Researcher: The target is the sporulation protein YlmC with a PRC-barrel domain, from Actinophytocola.

Target sequence: MMKTDDEDMCGLAVHDSHGEKIGTVREVWADERTGAPEWIWVDTGFLGMHHSFVPLRSAEVTAGYVAVAIPKQVVDDAPRVHPVGDTMEAVEQDVLRAYYRMEMSR

Starting minibinder: HRRLSRAEEFLRFLDDAKSVLILFIERLEEDPFDEEVLFDLIRFSGSVLAIAAERFPERLPTVIEMVRDVFERVGELREEYLRNGGSPQ

Backbone model:
């Protein structure tokens, strides 16, 4: 997984499936194997003191903000991963994918 | 030399504003009824919103939400202070 230069979403507010504020888009990350954007890295918590990765496929960009089809609590409870520079470890990617696969399924 | 993109400029502006807002919150944690700090916070927040509206209008909702979060925290600090037996001005 790797950081991209896609700026269209950066700085937009992120709202959850109930309209509740989650945070602000910091970066967009792509699957390094395909180059396809897969994640948004969101500053969360008070004044962006925390960070979470949110699946891009759950996100819809509207004028002025990003709406994600995921409750805020699911994003806040997501595994904390700590990318180094522009890369993320494969095991951390697998943990994130598994977490959201479970939470977004029935 | 290197130019910053619009998004990088906005995120830097936002981060700079957060750094100052944190200092106000820290002062209000000590005394959430300090009127001089509250007035200065209001004045600073107004300036941040005005700059955002002029320079980054497409990102204004992000800035509005940040300012609202700060004032919600101030309200929480004031409520907590009163619950702990504090006396407002």
């Amino acid at each position: 997984m790797m950081k991209t230069d896609d700026e269209d979403m950066c700085g937009l507010a992120v709202h959850d499936s109930h309209g509740e504020k989650i945070g602000t888009v910091r970066e967009v990350w792509a699957d390094e194997r395909t180059g396809a954007p897969e994640w948004i890295w969101v500053d969360t918590g008070f004044l962006g003191m925390h960070h979470s990765f949110v699946p891009l496929r759950s996100a819809e960009v509207t004028a002025g903000y990003v709406a994600v089809a995921i409750p805020k609590q699911v994003v806040d409870d997501a595994p904390r991963v700590h990318p180094v520079g522009d890369t993320m470890e494969a095991v951390e990617q697998d943990v994130l994918r598994a977490y959201y696969r479970m939470e977004m399924s029935r | 030399h290197r130019r910053l993109s619009r998004a990088e400029e906005f995120l830097r502006f936002l981060d700079d504003a957060k750094s100052v807002l944190i200092l106000f919150i820290e002062r209000l944690e000590e005394d959430p009824f300090d009127e001089e700090v509250l007035f200065d916070l209001i004045r600073f927040s107004g300036s941040v919103l005005a700059i955002a509206a002029e320079r980054f209008p497409e990102r204004l909702p992000t800035v509005i939400e940040m300012v609202r979060d700060v004032f919600e925290r101030v309200g929480e600090l004031r409520e907590e202070y009163l619950r702990n037996g504090g006396s407002p001005q």

Everything we say about binding comes from computed structures and outcomes, with nothing measured.

The first mutant carries D15L, I22V and R59K. Binder D15 forms a salt bridge with target R26, I22 grazes target L47, and R59 hydrogen-bonds to the target's C10 backbone beside G11 and L12. How does it fare?

Modeller: It ranks far worse than the start, with no reliable placement. Leucine cannot form the salt bridge, and lysine may not reproduce arginine's backbone bonding, but the edits cannot be separated.

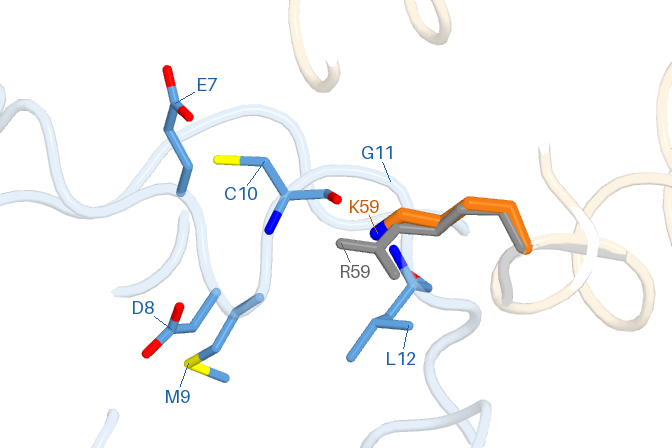
Binder R59K, overlaid on the earlier pose by target E7 through L12, with the old side chain gray, the new orange and target residues blue. Only one of the repeated predictions is pictured each time, with dashes for its possible hydrogen bonds; the discussion ignores those that don't recur across predictions.

Researcher: What about A7K with L11W? In the binder's first helix, A7 rests against target E7 and L11 against target R26.

Modeller: The predicted effect is strongly negative, and the binding position becomes uncertain. Both side chains grow, so crowding is plausible.

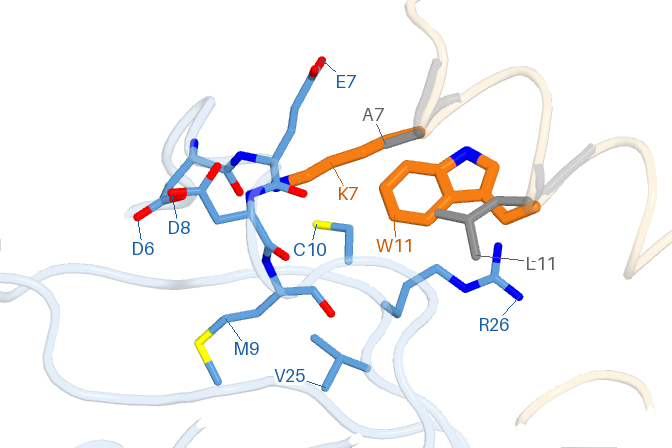
Binder L11W and A7K, overlaid on the earlier pose near target E7 and R26.

Researcher: And E58D with R73K? Binder loop residue E58 brushes target L12 and G64, while R73, in the third helix, lies against target F46.

Modeller: This mutant ranks better and becomes the current lead. Binder D58 brushes only target L12, and K73 still meets target F46. Both charges are preserved, and the contacts offer no clear explanation.

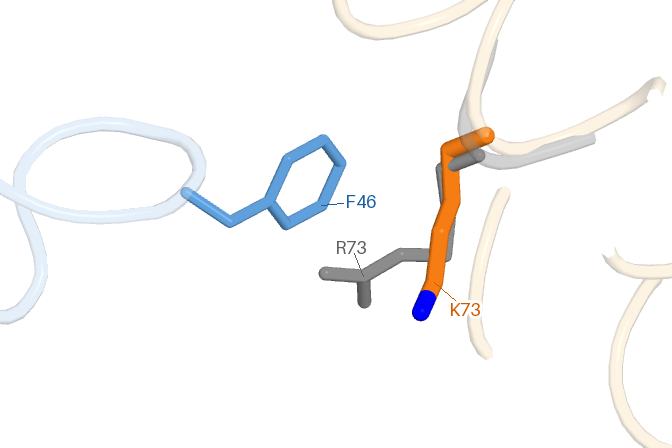
Binder R73K beside target F46.

Researcher: Next come I22M and P61I. Binder I22 only skims target L47, and P61, in the third helix, has no lasting target contact.

Modeller: The pair is predicted to stabilize the complex, so both edits carry forward. Binder M22 reaches target F46 and L47, and I61 settles against target G64. Added nonpolar contact at either site could account for the gain.

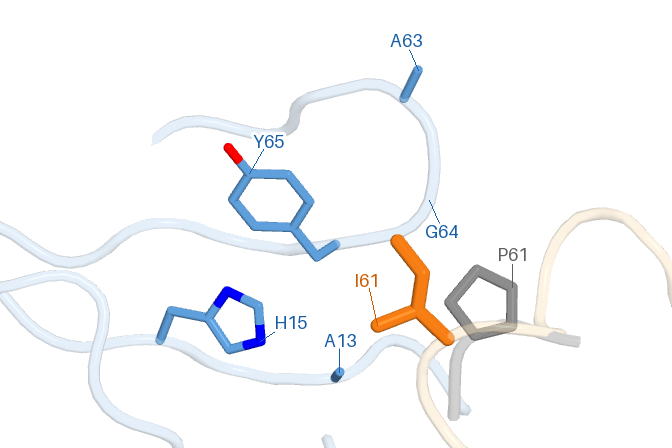
Binder P61I near target A13, H15, G64 and Y65.

Researcher: How about M66I and R68E? In the binder's third helix, M66 leans on target L47 and R68 lightly touches target K21.

Modeller: The ranking is essentially unchanged, and the current lead stays. Binder E68 gains a salt bridge to target K21, but I66 nearly loses target L47, and binder D15 comes near the like-charged target D43. Gains and losses may cancel.

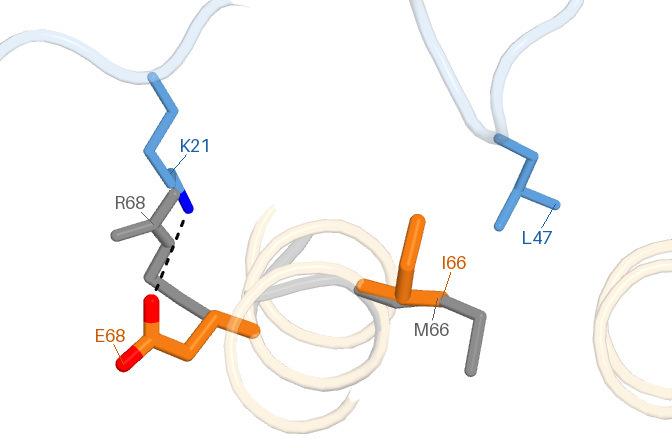
Binder M66I and R68E with target K21 and L47.

Researcher: What happens with E65T and K73A? Binder E65 hydrogen-bonds to target H15 and lies along target K21, while K73 covers target F46.

Modeller: The mutant is far inferior by the score and has no dependable pose. Both replacements are shorter and may fail to reach those partners.

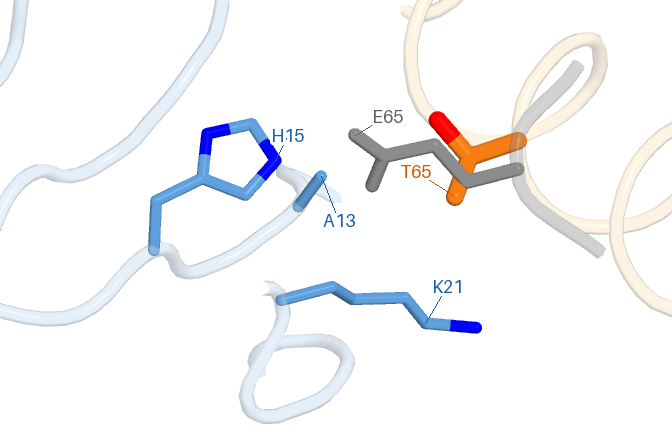
Binder E65T with target A13, H15 and K21.

Researcher: Take K18R, I25M and K73R. In the current lead, binder K18 forms a salt bridge with target D43, touches L47 and sits near the positive R26. Binder I25 and K73 both contact target F46.

Modeller: This one is superior by the score and becomes the current lead, with the original arginine back at 73. The edited positions keep their partners, while binder M22 trades target F46 for M49. Arginine may bridge to target D43 more effectively, or the methionines may fit better together, but no edit is isolated.

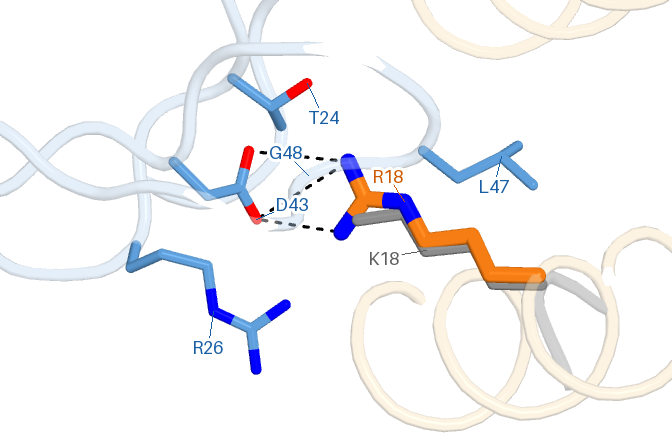
Binder K18R among target R26, D43 and L47.

Researcher: What of D58L, I61T and R73I? Binder D58 skims target L12 and G64, I61 rests on target G64, and R73 on target F46.

Modeller: They are predicted to destabilize the complex greatly. Binder L58 and I73 keep similar contacts, but T61 only grazes target A13, H15 and G64. Binder A7 loses target E7, and R59 loses target L12 and a backbone bond to D8. The changes at 58 and 61 may unsettle the loop holding R59.

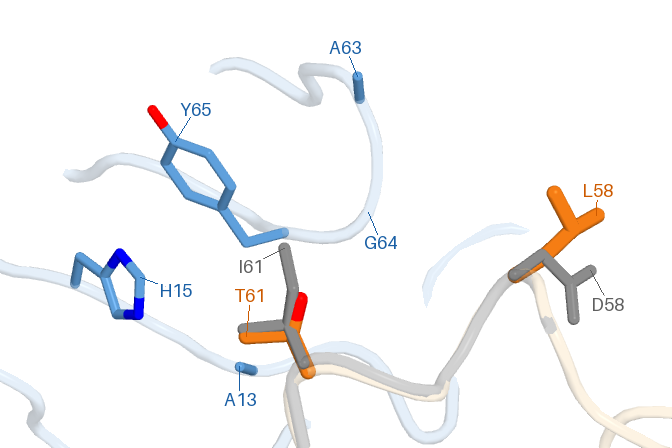
Binder I61T and D58L near target A13, H15 and G64.

Researcher: Consider F10T, L11E and D15A. Binder F10 lies over target G11, while L11 and D15 engage target R26.

Modeller: The ranking is much worse, and no convincing pose emerges. Glutamate might in principle pair with target R26, but that apparently cannot offset giving up the aromatic ring, the leucine and the existing salt bridge together.

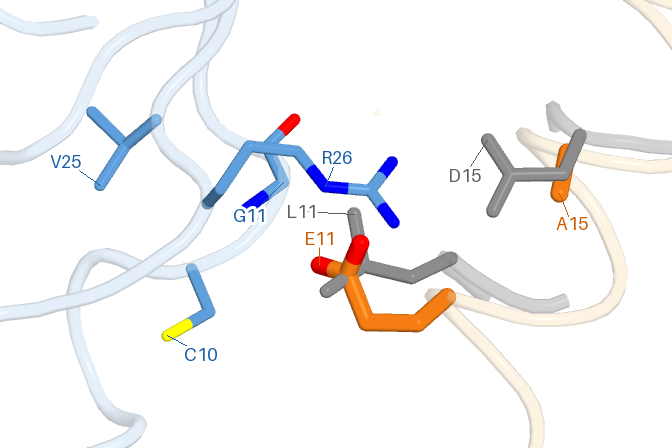
Binder L11E and D15A, overlaid on the earlier pose near target G11 and R26.

Researcher: And S5T with R73K? Binder loop residue S5 hydrogen-bonds to target E7, and R73 meets target F46.

Modeller: The predicted effect is neutral, so neither edit is kept. Threonine retains a hydroxyl, preserving the bond while nestling against target E7, and lysine still reaches target F46. Either long, basic residue seems acceptable at 73.

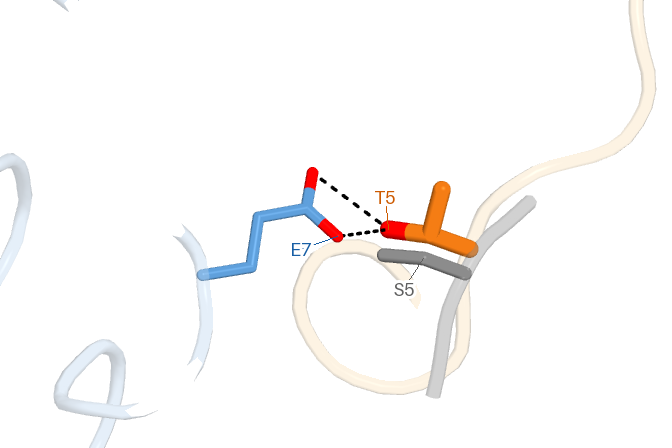
Binder S5T beside target E7.

Researcher: Now D16G, R18Q and R68D. Binder D16 has no regular target partner, R18 bridges to target D43 and touches L47, and R68 grazes target K21.

Modeller: This mutant ranks worse. Binder Q18 keeps target L47 but loses the salt bridge, D68 still only grazes target K21, and G16 stays out of contact. The lost charge pair is a likely cost, though glycine could also weaken the helix.

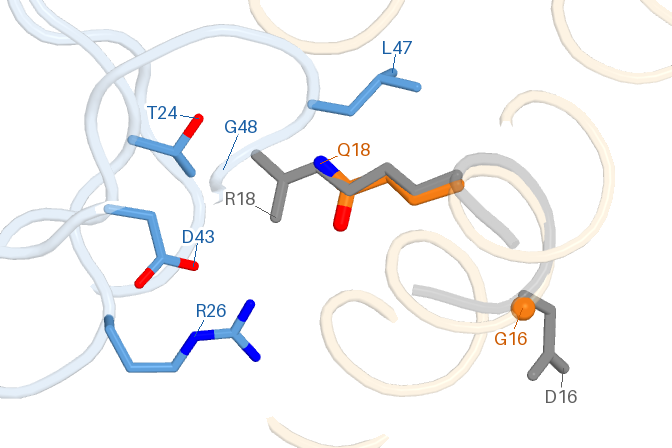
Binder R18Q and D16G near target R26, D43 and L47.

Researcher: What do L14P and V70T do? Binder L14 has slight contact with target T24, and V70 sits against target F46.

Modeller: Their predicted effect is severely negative, leaving the placement unresolved. Proline probably disrupts the first helix, and threonine brings a hydroxyl to a nonpolar contact.

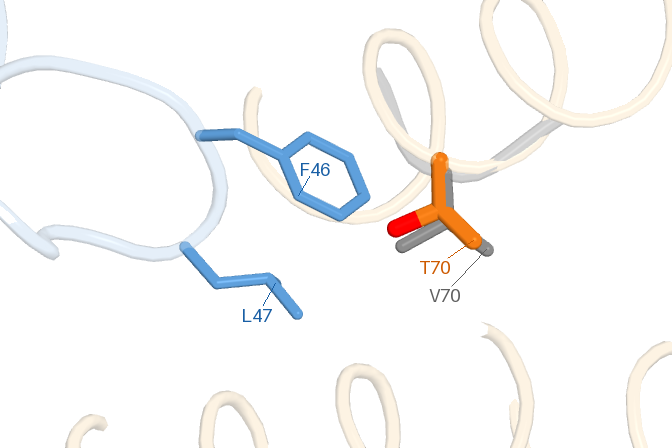
Binder V70T, overlaid on the earlier pose beside target F46 and L47.

Researcher: How does F10N with I61L compare? Binder F10 covers target G11, and I61 covers target G64.

Modeller: It is far inferior by the score, and the pose shifts. Neither new residue holds a target contact. Binder A7 picks up target C10 and R18 draws closer to target D43 and L47, but R59 loses target D8 and L12. Glycines leave room for large side chains to approach the backbone, and losing that fit may let the binder slide.

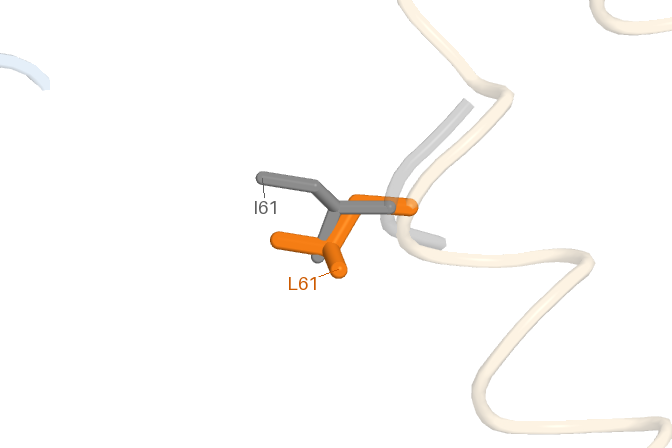
Binder I61L, with the old binder overlaid on the new pose and no target residue close enough to draw.

Researcher: Next are E8L and L14E. Binder E8 sits near the like-charged target E7, and L14 skims target T24.

Modeller: The mutant ranks far worse, without a trustworthy pose. Removing a repulsion should help in principle, so a charge at the previously nonpolar position 14 may be the problem, although the contacts do not establish this.

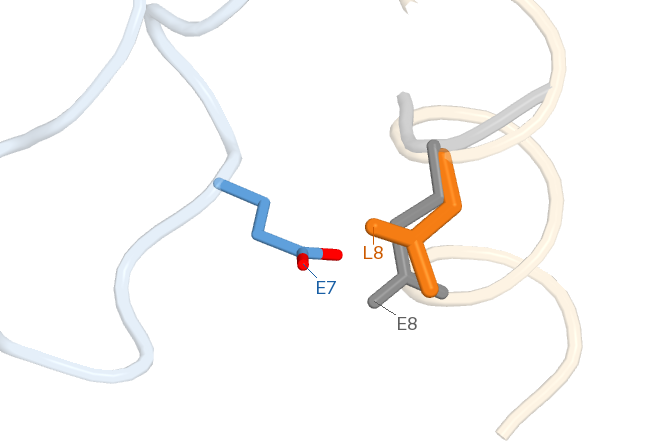
Binder E8L, overlaid on the earlier pose beside target E7.

Researcher: What about R18I with I61L? Binder R18 pairs with target D43 and touches L47, and I61 rests on target G64.

Modeller: The predicted effect is negative. Binder I18 keeps target L47 without the salt bridge, and L61 moves to target Y65. Binder R59 gains a bond to the target's E7 backbone, while M22 loses target M49. As with glutamine, the missing positive charge at 18 may matter. The drop is smaller than when I61L accompanies F10N, which suggests F10 is important.

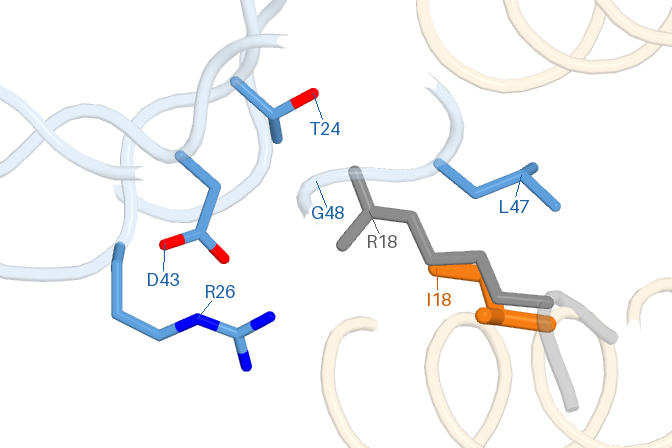
Binder R18I among target R26, D43 and L47.

Researcher: And S5E, L21E and R68H? Binder S5 bonds to target E7, L21 lies against target L47, and R68 brushes target K21.

Modeller: The set is predicted to destabilize the complex sharply, and its arrangement is uncertain. In the earlier pose, one new glutamate would face an acid and the other a leucine, both probably poor matches.

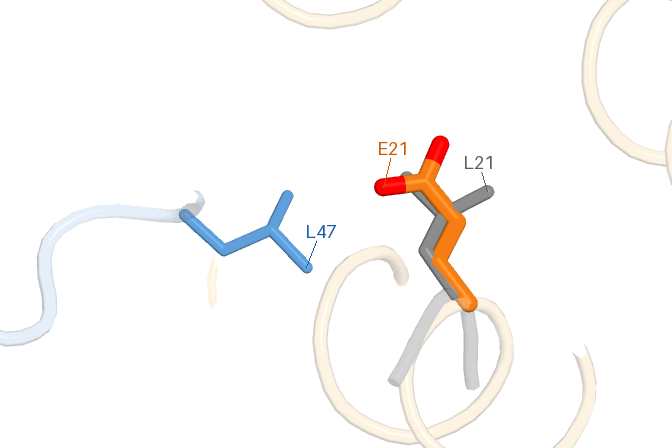
Binder L21E, overlaid on the earlier pose beside target L47.

Researcher: Take L11A, I61V and E65G. Binder L11 contacts target R26, I61 contacts target G64, and E65 engages target H15 and K21.

Modeller: By the score, this is greatly inferior. Binder A11 just grazes target R26, V61 skims target A13 and G64, and G65 loses the bond to target H15. Binder E8 moves away from target E7, but that relief seems outweighed by the thinner interface.

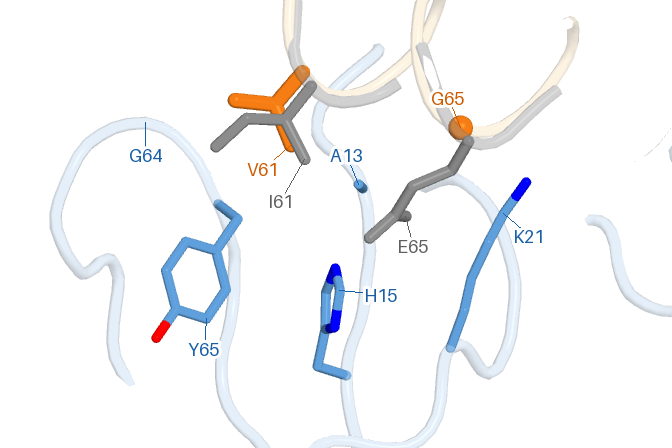
Binder I61V and E65G near target H15, K21 and G64.

Researcher: What follows from R59T, E65P and V70L? Binder R59 bonds to the target backbone at D8 and C10, E65 bonds to target H15, and V70 touches target F46.

Modeller: The ranking is far worse, with no settled pose. Threonine likely falls short of the target backbone, and proline may distort the third helix. The effect of V70L cannot be separated from these.

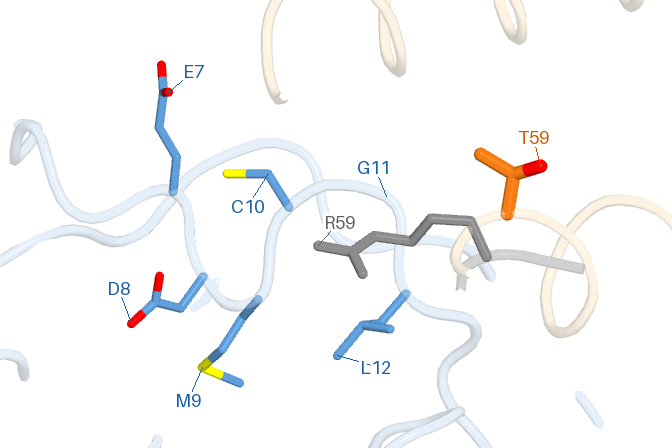
Binder R59T, overlaid on the earlier pose along target E7 through L12.

Researcher: And D15E with E65M? Binder D15 pairs with target R26, and E65 bonds to target H15 alongside K21.

Modeller: The predicted effect is large and negative. Binder E15 keeps the salt bridge but approaches the like-charged target D43, while M65 keeps target K21 and loses H15. Both the repulsion and the lost hydrogen bond could contribute.

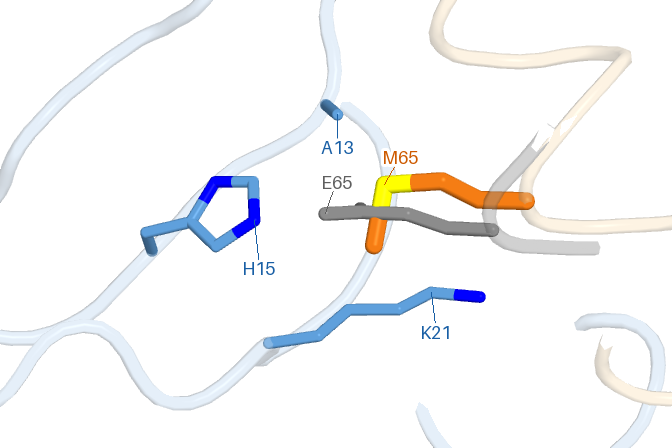
Binder E65M with target A13, H15 and K21.

Researcher: Which design is best overall?

Modeller: The current lead, carrying K18R, I22M, I25M, E58D and P61I. It ranks far better than the start, and its interface is predicted with confidence.

Final sequence: HRRLSRAEEFLRFLDDARSVLMLFMERLEEDPFDEEVLFDLIRFSGSVLAIAAERFPDRLITVIEMVRDVFERVGELREEYLRNGGSPQ

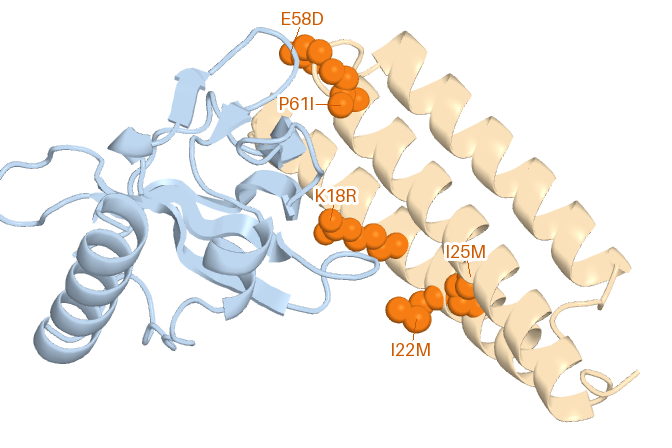
The final complex, with the target pale blue, the binder pale orange and side chains that differ from the start as orange spheres.

Researcher: What does this target want from a binder?

Modeller: Since the edits come in groups, single-position preferences are inferences. The predictions favor nonpolar cover for the target loop containing F46, L47 and M49, supplied by binder L21, M22, M25, M66 and V70, with arginine or lysine at 73. They also favor substantial side chains over the target's glycines, with binder F10 on G11 and I61 on G64, and binder L11 against target R26.

Around these, they favor well-matched polar groups: a short acid at binder 15 for target R26, a positive residue at 18 for target D43, glutamate at 65 for target H15, aspartate at 69 for target K21, and a small hydroxyl at 5 for target E7. Binder R59 and T62 hydrogen-bond to the target backbone, the former at D8 and C10 and the latter at G11 and A13.

The predictions argue against shrinking these contact residues, putting charges at nonpolar sites, bringing acids near target D43, and introducing proline or glycine within the helices.